A surface of mixed charge poses an awkward chemical problem: a binder must cover its nonpolar patches while finding partners for the charged groups it takes out of water. The site here, on a ComEA family DNA-binding protein from Nonomuraea, mixes acidic, basic and hydrophobic residues across helices and loops.

Target sequence: MVAAAPAVLDLNTATPEQLEELPGVGEVLAARIAEFRTTHGGFRSVEQLREVSGIGDRKYAELKDKVRV

Starting nanobody, numbered sequentially along its chain: DVQLVESGGGLVQPGGSLRLSCAYSGSTSSINMMDWYRQAPGKERELVAGIEIKSGSGADSTNYADSVKGRFTISRDSAKNTVYLQMNSLKPEDTAVYYCNAFTLRDRKAASYWGQGTQVTVSS

Computed backbone of the complex, before any changes:
Amino acid sequence: MVAAAPAVLDLNTATPEQLEELPGVGEVLAARIAEFRTTHGGFRSVEQLREVSGIGDRKYAELKDKVRV
Amino acid sequence: DVQLVESGGGLVQPGGSLRLSCAYSGSTSSINMMDWYRQAPGKERELVAGIEIKSGSGADSTNYADSVKGRFTISRDSAKNTVYLQMNSLKPEDTAVYYCNAFTLRDRKAASYWGQGTQVTVSS
Repeated sequence: MVAAAPAVLDLNTATPEQLEELPGVGEVLAARIAEFRTTHGGFRSVEQLREVSGIGDRKYAELKDKVRV
Repeated sequence: DVQLVESGGGLVQPGGSLRLSCAYSGSTSSINMMDWYRQAPGKERELVAGIEIKSGSGADSTNYADSVKGRFTISRDSAKNTVYLQMNSLKPEDTAVYYCNAFTLRDRKAASYWGQGTQVTVSS
């Protein structure tokens, strides 16, 4: 049996559609995350989500354990 | 396309205040968010504040970088197609070029538009 893919989403490879599956992430925010990734040459840490417009303290706390770099 | 023009920068003493303006024009109906970023010499550009642009009378949603919370306020005057950044209790660390950004998303096509920037210098 091939094991299922990890539940934790890779910020550097996730599609906008995969990002939209995260809690509190709609189409606009997913696009902002993808734009950040493109303009910064990828995410170097999960903490950089806080630098994306629309991700404040509460949303970051909700997302940080569901993603990786 | 969206065009952005920043204004209101200048030299101010620590503890002072400035209000920045960003006039937006062009294809503005697709704008989902407008943000203020800043970039100090030798540093990466960083988000300062953002505002979700809503049509009609709904309240706009705002967010702020930790370093400016309680001191800066982003707001919008839809009749004038202008977003403001009110900056109070300014510190030397706030010295930077401030940029307005508009983010559009339509039919899964995203675009960012940037102004030319306005200099803010906080110095005694």

Every structure and binding outcome below comes from computational prediction, and none is measured. Each design is made from and compared with the template, the best design so far.

At the start, the binder's CDR1 meets the target's Val28, Arg32 and Ser53, while CDR3 lies along a helix from Glu27 to Glu35. Framework residues Asp66 and Lys69 pair with the target's Arg50 and Asp57.

What does M33N do in CDR1? The design ranks lower. Methionine rests against the target's Ser53, whereas the shorter, polar asparagine yields no reliable pose, suggesting that the lost bulk matters.

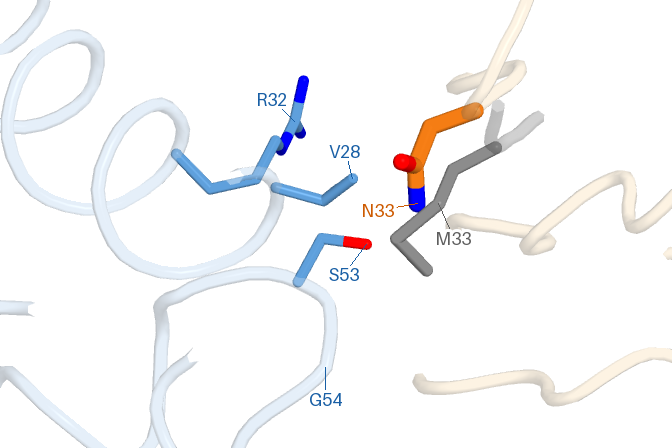
M33N near the target's Val28, Arg32, Ser53 and Gly54, with the old side chain gray, the new one orange and target residues blue. Each close-up shows one of several predicted models, with close polar atoms joined by dashes; a bond that most other predictions lack is treated as absent in the text.

How does F103Y+S112I fare in CDR3? It ranks far lower. In the template, Phe103 covers the target's Val28, Ala31, Arg32 and Glu35, and Ser112 hydrogen-bonds to that glutamate. Isoleucine cannot make this bond, but with paired swaps and no dependable pose, the cause stays open.

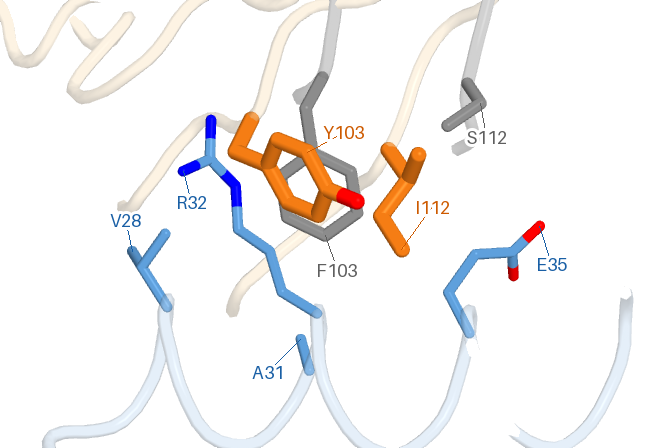
F103Y+S112I beside the target's Val28, Ala31, Arg32 and Glu35.

And if the ring gives way to a branched chain, in F103L? This underperforms in silico. Of phenylalanine's target partners, leucine keeps only Arg32, and the binder's Leu105 also loses the target's Ala31. A broad, flat ring seems to cover this helix better.

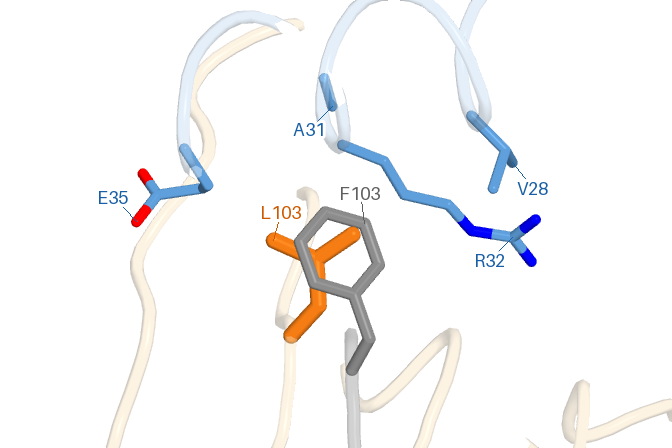
F103L with the target's Val28, Ala31, Arg32 and Glu35.

What follows from N32L+L105I, a swap each in CDR1 and CDR3? The pair ranks lower. The binder's Asn32 touches the target's Val28, and its Leu105 lies across Glu27, Val28 and Ala31. Leucine removes a polar amide and isoleucine branches nearer the backbone; either could explain why the complex cannot be placed with confidence.

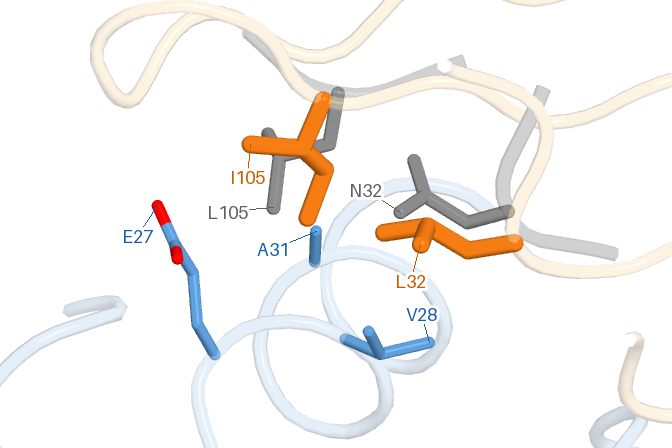
N32L+L105I by the target's Glu27, Val28 and Ala31.

What happens when D35E lengthens a CDR1 acid by one carbon? The design falls far below the template, with no trustworthy pose. The binder's Asp35 both forms a salt bridge with the target's Arg32 and hydrogen-bonds to its Ser53. Since glutamate keeps the charge, exact reach is the likely requirement.

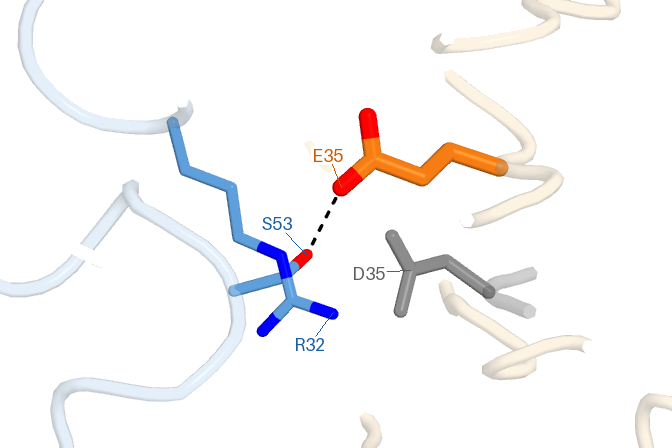
D35E with the target's Arg32 and Ser53.

Where does F103Y+L105S land? It ranks much lower, and no clear binding arrangement emerges. Serine gives up the hydrophobic bulk that Leu105 lays on the target's Glu27, Val28 and Ala31, though the accompanying tyrosine could equally be responsible.

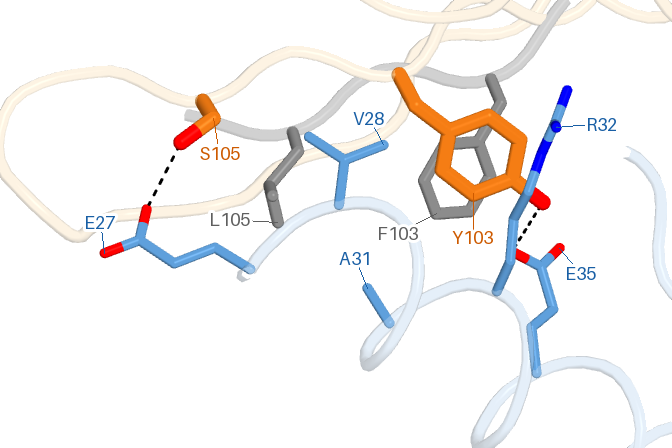
F103Y+L105S along the target's Glu27, Val28, Ala31, Arg32 and Glu35.

What about F103Y alone? It underperforms badly in silico, again without a dependable pose. The added hydroxyl may lack room or a partner where phenylalanine meets the target helix. This swap could therefore account for both earlier results that include it.

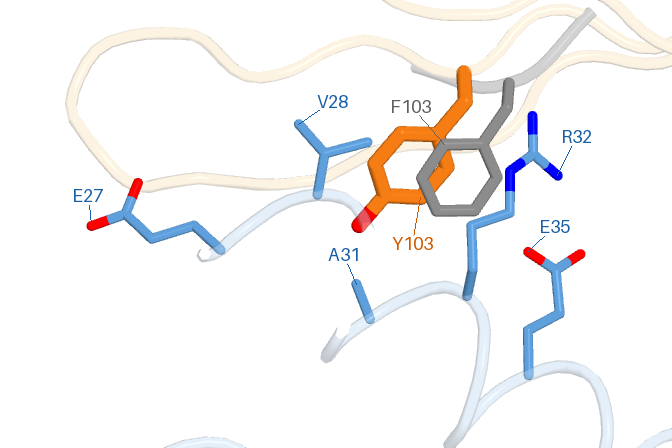
F103Y beside the target's Glu27, Val28, Ala31, Arg32 and Glu35.

How does N32R, a positive charge in CDR1, compare? It ranks higher and becomes the template. Arginine keeps asparagine's contact with the target's Val28, and the binder's Met33 now reaches the target's Arg32. The new side chain forms no salt bridge, so the gain may come from subtly altered packing.

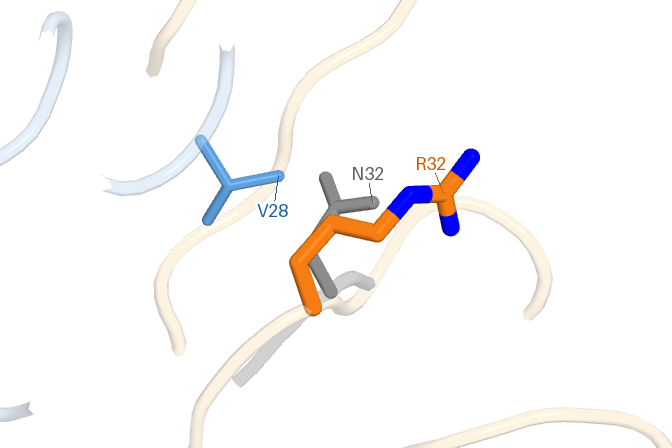
N32R next to the target's Val28.

With that arginine in place, what does L105Y+R108P bring to CDR3? The design ranks far lower and has no convincing pose. In the template, Leu105 touches the target's Glu27 and Val28, while Arg108 forms salt bridges with Glu20 and Glu27. Proline removes that charge and constrains the loop, a plausible cost, although the two swaps are not separated here.

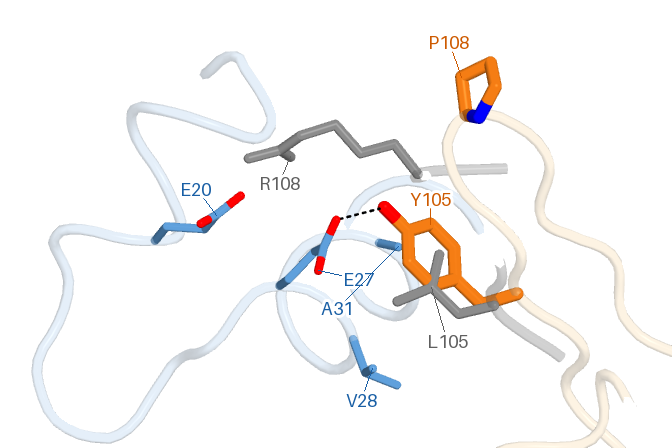
L105Y+R108P with the target's Glu20, Glu27, Val28 and Ala31.

How does the binder respond to R32Q+F103L? It underperforms in silico. Glutamine still touches the target's Val28, while leucine gains Val28 and keeps Arg32 but gives up Ala31 and Glu35. The binder's Tyr37 also loses a hydrogen bond that it makes to the target's Arg32 in this template. The leucine ranks lower by itself on the earlier template, so glutamine's share is unclear.

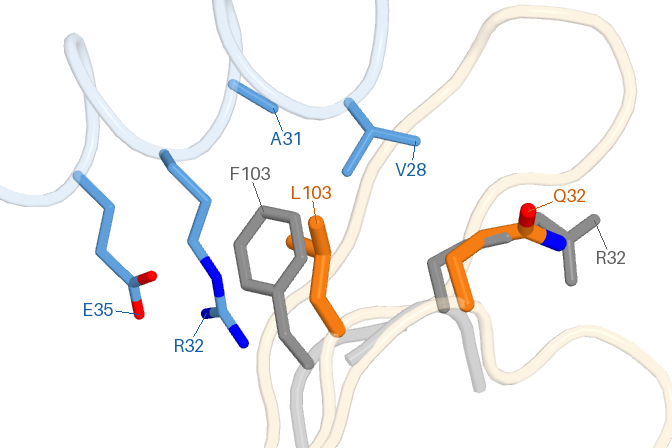
R32Q+F103L near the target's Val28, Ala31, Arg32 and Glu35.

What if R32L makes that CDR1 position hydrophobic? The design ranks far lower. Leucine still meets the target's Val28, and the framework even gains contacts: the binder's Glu44 pairs with the target's Arg44, and its Leu47 touches the target's Glu51. These contacts do not explain the drop.

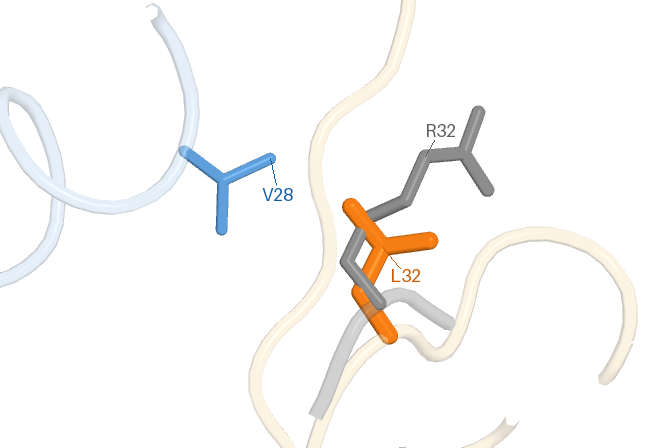
R32L beside the target's Val28.

What comes of removing a CDR3 side chain with L105G? It underperforms by a wide margin in silico, leaving the pose uncertain. Glycine has nothing to lay against the target's Glu27 and Val28, and it may also loosen the loop.

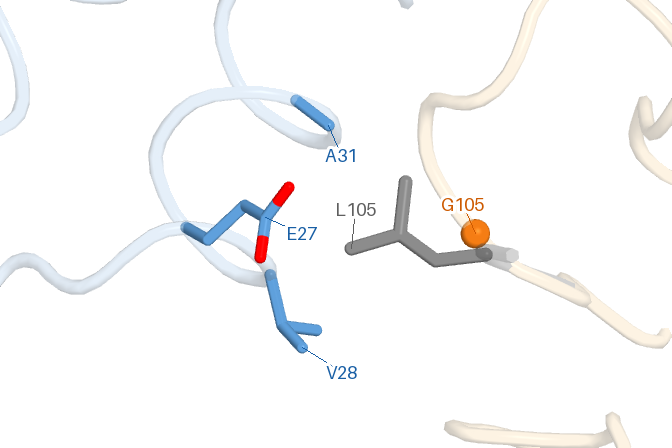
L105G laid onto the earlier design's pose, with the target's Glu27, Val28 and Ala31.

How do two branched residues, F103I+A110V, fare in the same loop? They rank lower. Valine firms up alanine's glancing contact with the target's Ala31, but isoleucine covers Val28 and Arg32 while leaving Ala31 and Glu35. The binder's Tyr37 loses its bond to the target's Arg32, and Arg108 its bridge to Glu20. Together, these losses seem to outweigh the added packing.

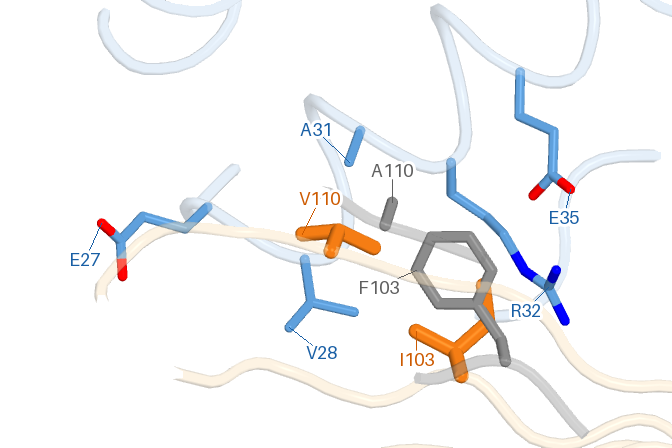
F103I+A110V along the target's Glu27, Val28, Ala31, Arg32 and Glu35.

What is the effect of D35P+F103L? The result ranks far lower, with no credible pose. Proline cannot reproduce the aspartate's bonds to the target's Arg32 and Ser53, and leucine removes the ring from the target helix, so both swaps probably cost something.

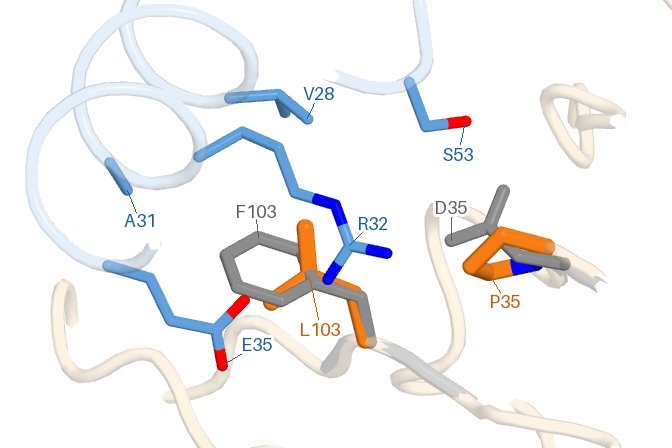
D35P+F103L laid onto the earlier design's pose, with the target's Val28, Ala31, Arg32, Glu35 and Ser53.

And when D35K+R108L reverses one charge and removes another? This heavily underperforms in silico, and the binder finds no reliable position. Lysine would face the like charge of the target's Arg32, while leucine cannot pair with its Glu20 and Glu27. Either mismatch might suffice.

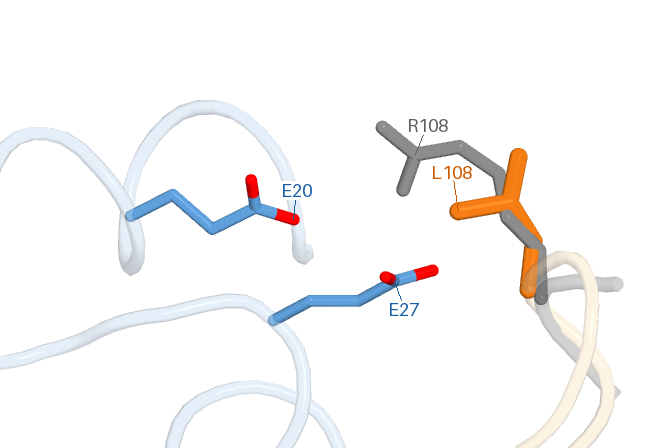
R108L laid onto the earlier design's pose, with the target's Glu20 and Glu27.

What does G50A+S112G, spanning CDR2 and CDR3, produce? It ranks lower. Where glycine grazes the target's Ser53, alanine merely grazes Ser53 and Gly54, and Gly112 forfeits serine's hydrogen bond to the target's Glu35. The binder's Phe103 gains the target's Val28, but its Asn63 loses a bond to the backbone of Gly54. Polar bonds appear to be traded for too little packing.

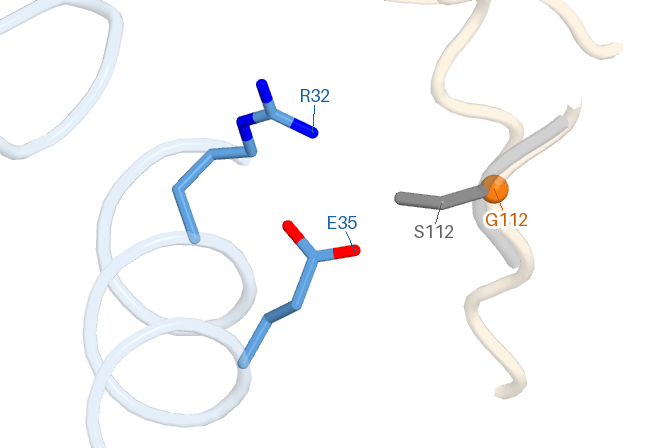
S112G near the target's Arg32 and Glu35.

Where does F103D+R108K stand? It ranks far below the template and lacks a believable pose. Aspartate replaces the ring with a negative charge near the target's Glu35. Lysine stays positive but may span the target's Glu20 and Glu27 less well than arginine; its own effect is unknown.

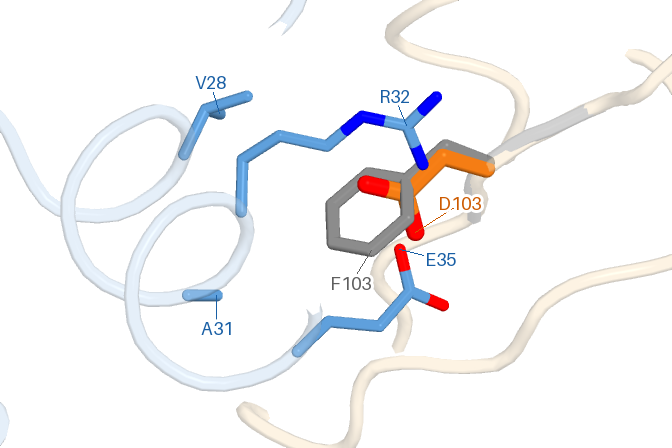
F103D laid onto the earlier design's pose, with the target's Val28, Ala31, Arg32 and Glu35.

How does added bulk late in CDR3, through A111V+S112F, turn out? The design underperforms sharply in silico, and its placement is uncertain. The template's Ala111 only brushes the target's Glu35, to which Ser112 hydrogen-bonds. Larger nonpolar groups may crowd that acid while depriving it of a partner.

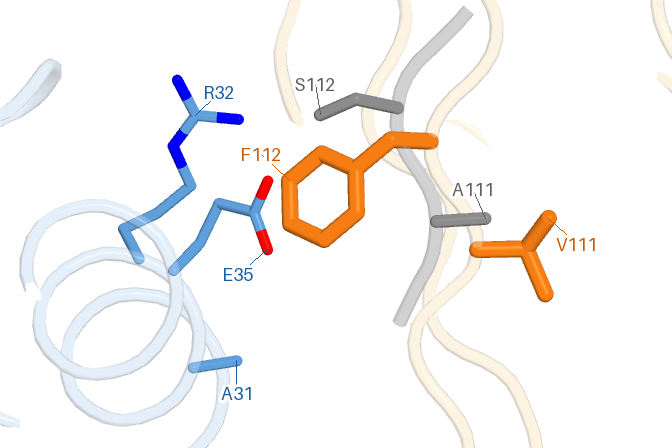
A111V+S112F by the target's Ala31, Arg32 and Glu35.

What happens with rings in CDR2 and CDR3, in G50H+L105Y? This design outperforms the template in silico and replaces it. Histidine turns glycine's faint touch into packing against the target's Ser53 and Gly54, with a hydrogen bond to Ser53. Tyrosine keeps leucine's contacts with the target's Glu27 and Val28, adds Ala31 and hydrogen-bonds to Glu27.

Nearby, the binder's Met33 trades the target's Ser53 for Leu29 and its Phe103 gains Val28, while its Tyr37 and Asn63 lose their hydrogen bonds. Both new rings combine packing with polar bonding, which may explain the gain, but neither is tested alone. The result also points toward the proline as the trouble in L105Y+R108P.

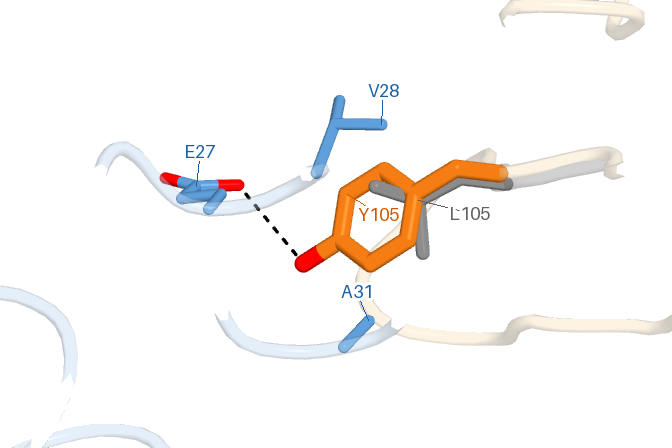
L105Y with the target's Glu27, Val28 and Ala31.

The best design overall carries N32R+G50H+L105Y. It ranks far higher than the starting nanobody, although its predicted interface is only moderately certain.

Final sequence: DVQLVESGGGLVQPGGSLRLSCAYSGSTSSIRMMDWYRQAPGKERELVAHIEIKSGSGADSTNYADSVKGRFTISRDSAKNTVYLQMNSLKPEDTAVYYCNAFTYRDRKAASYWGQGTQVTVSS

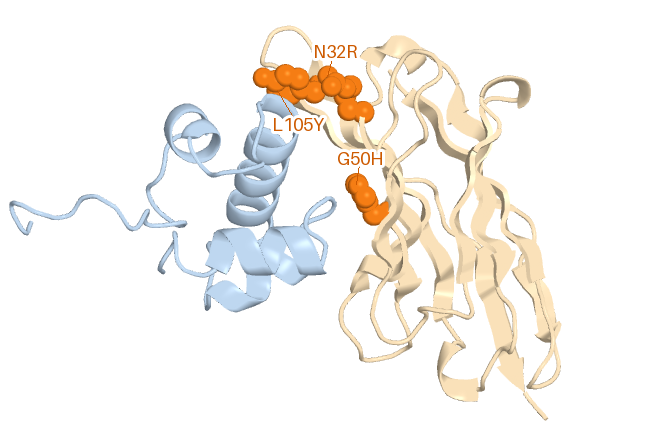
The whole final complex, with the target pale blue, the binder pale orange and side chains that differ from the start as orange spheres.

Against this target, the predictions favor a short acid, Asp35, that reaches both the target's Arg32 and Ser53, and a flat nonpolar ring, Phe103, over the helix from Val28 to Glu35. They favor arginine at binder position 32, Met33 beside it, and the pairing of His50 and Tyr105, which pack and hydrogen-bond at the target's Ser53 and Glu27 respectively. The binder's Arg108 and Ser112 appear worth keeping as partners for the target's glutamates, though neither is changed alone.

On the binder, the predictions argue against leucine at 32, asparagine at 33, a longer acid or loss of the acid at 35, a hydroxyl or smaller side chain at 103, and glycine at 105. They favor added bulk where it also offers the target's polar groups a partner.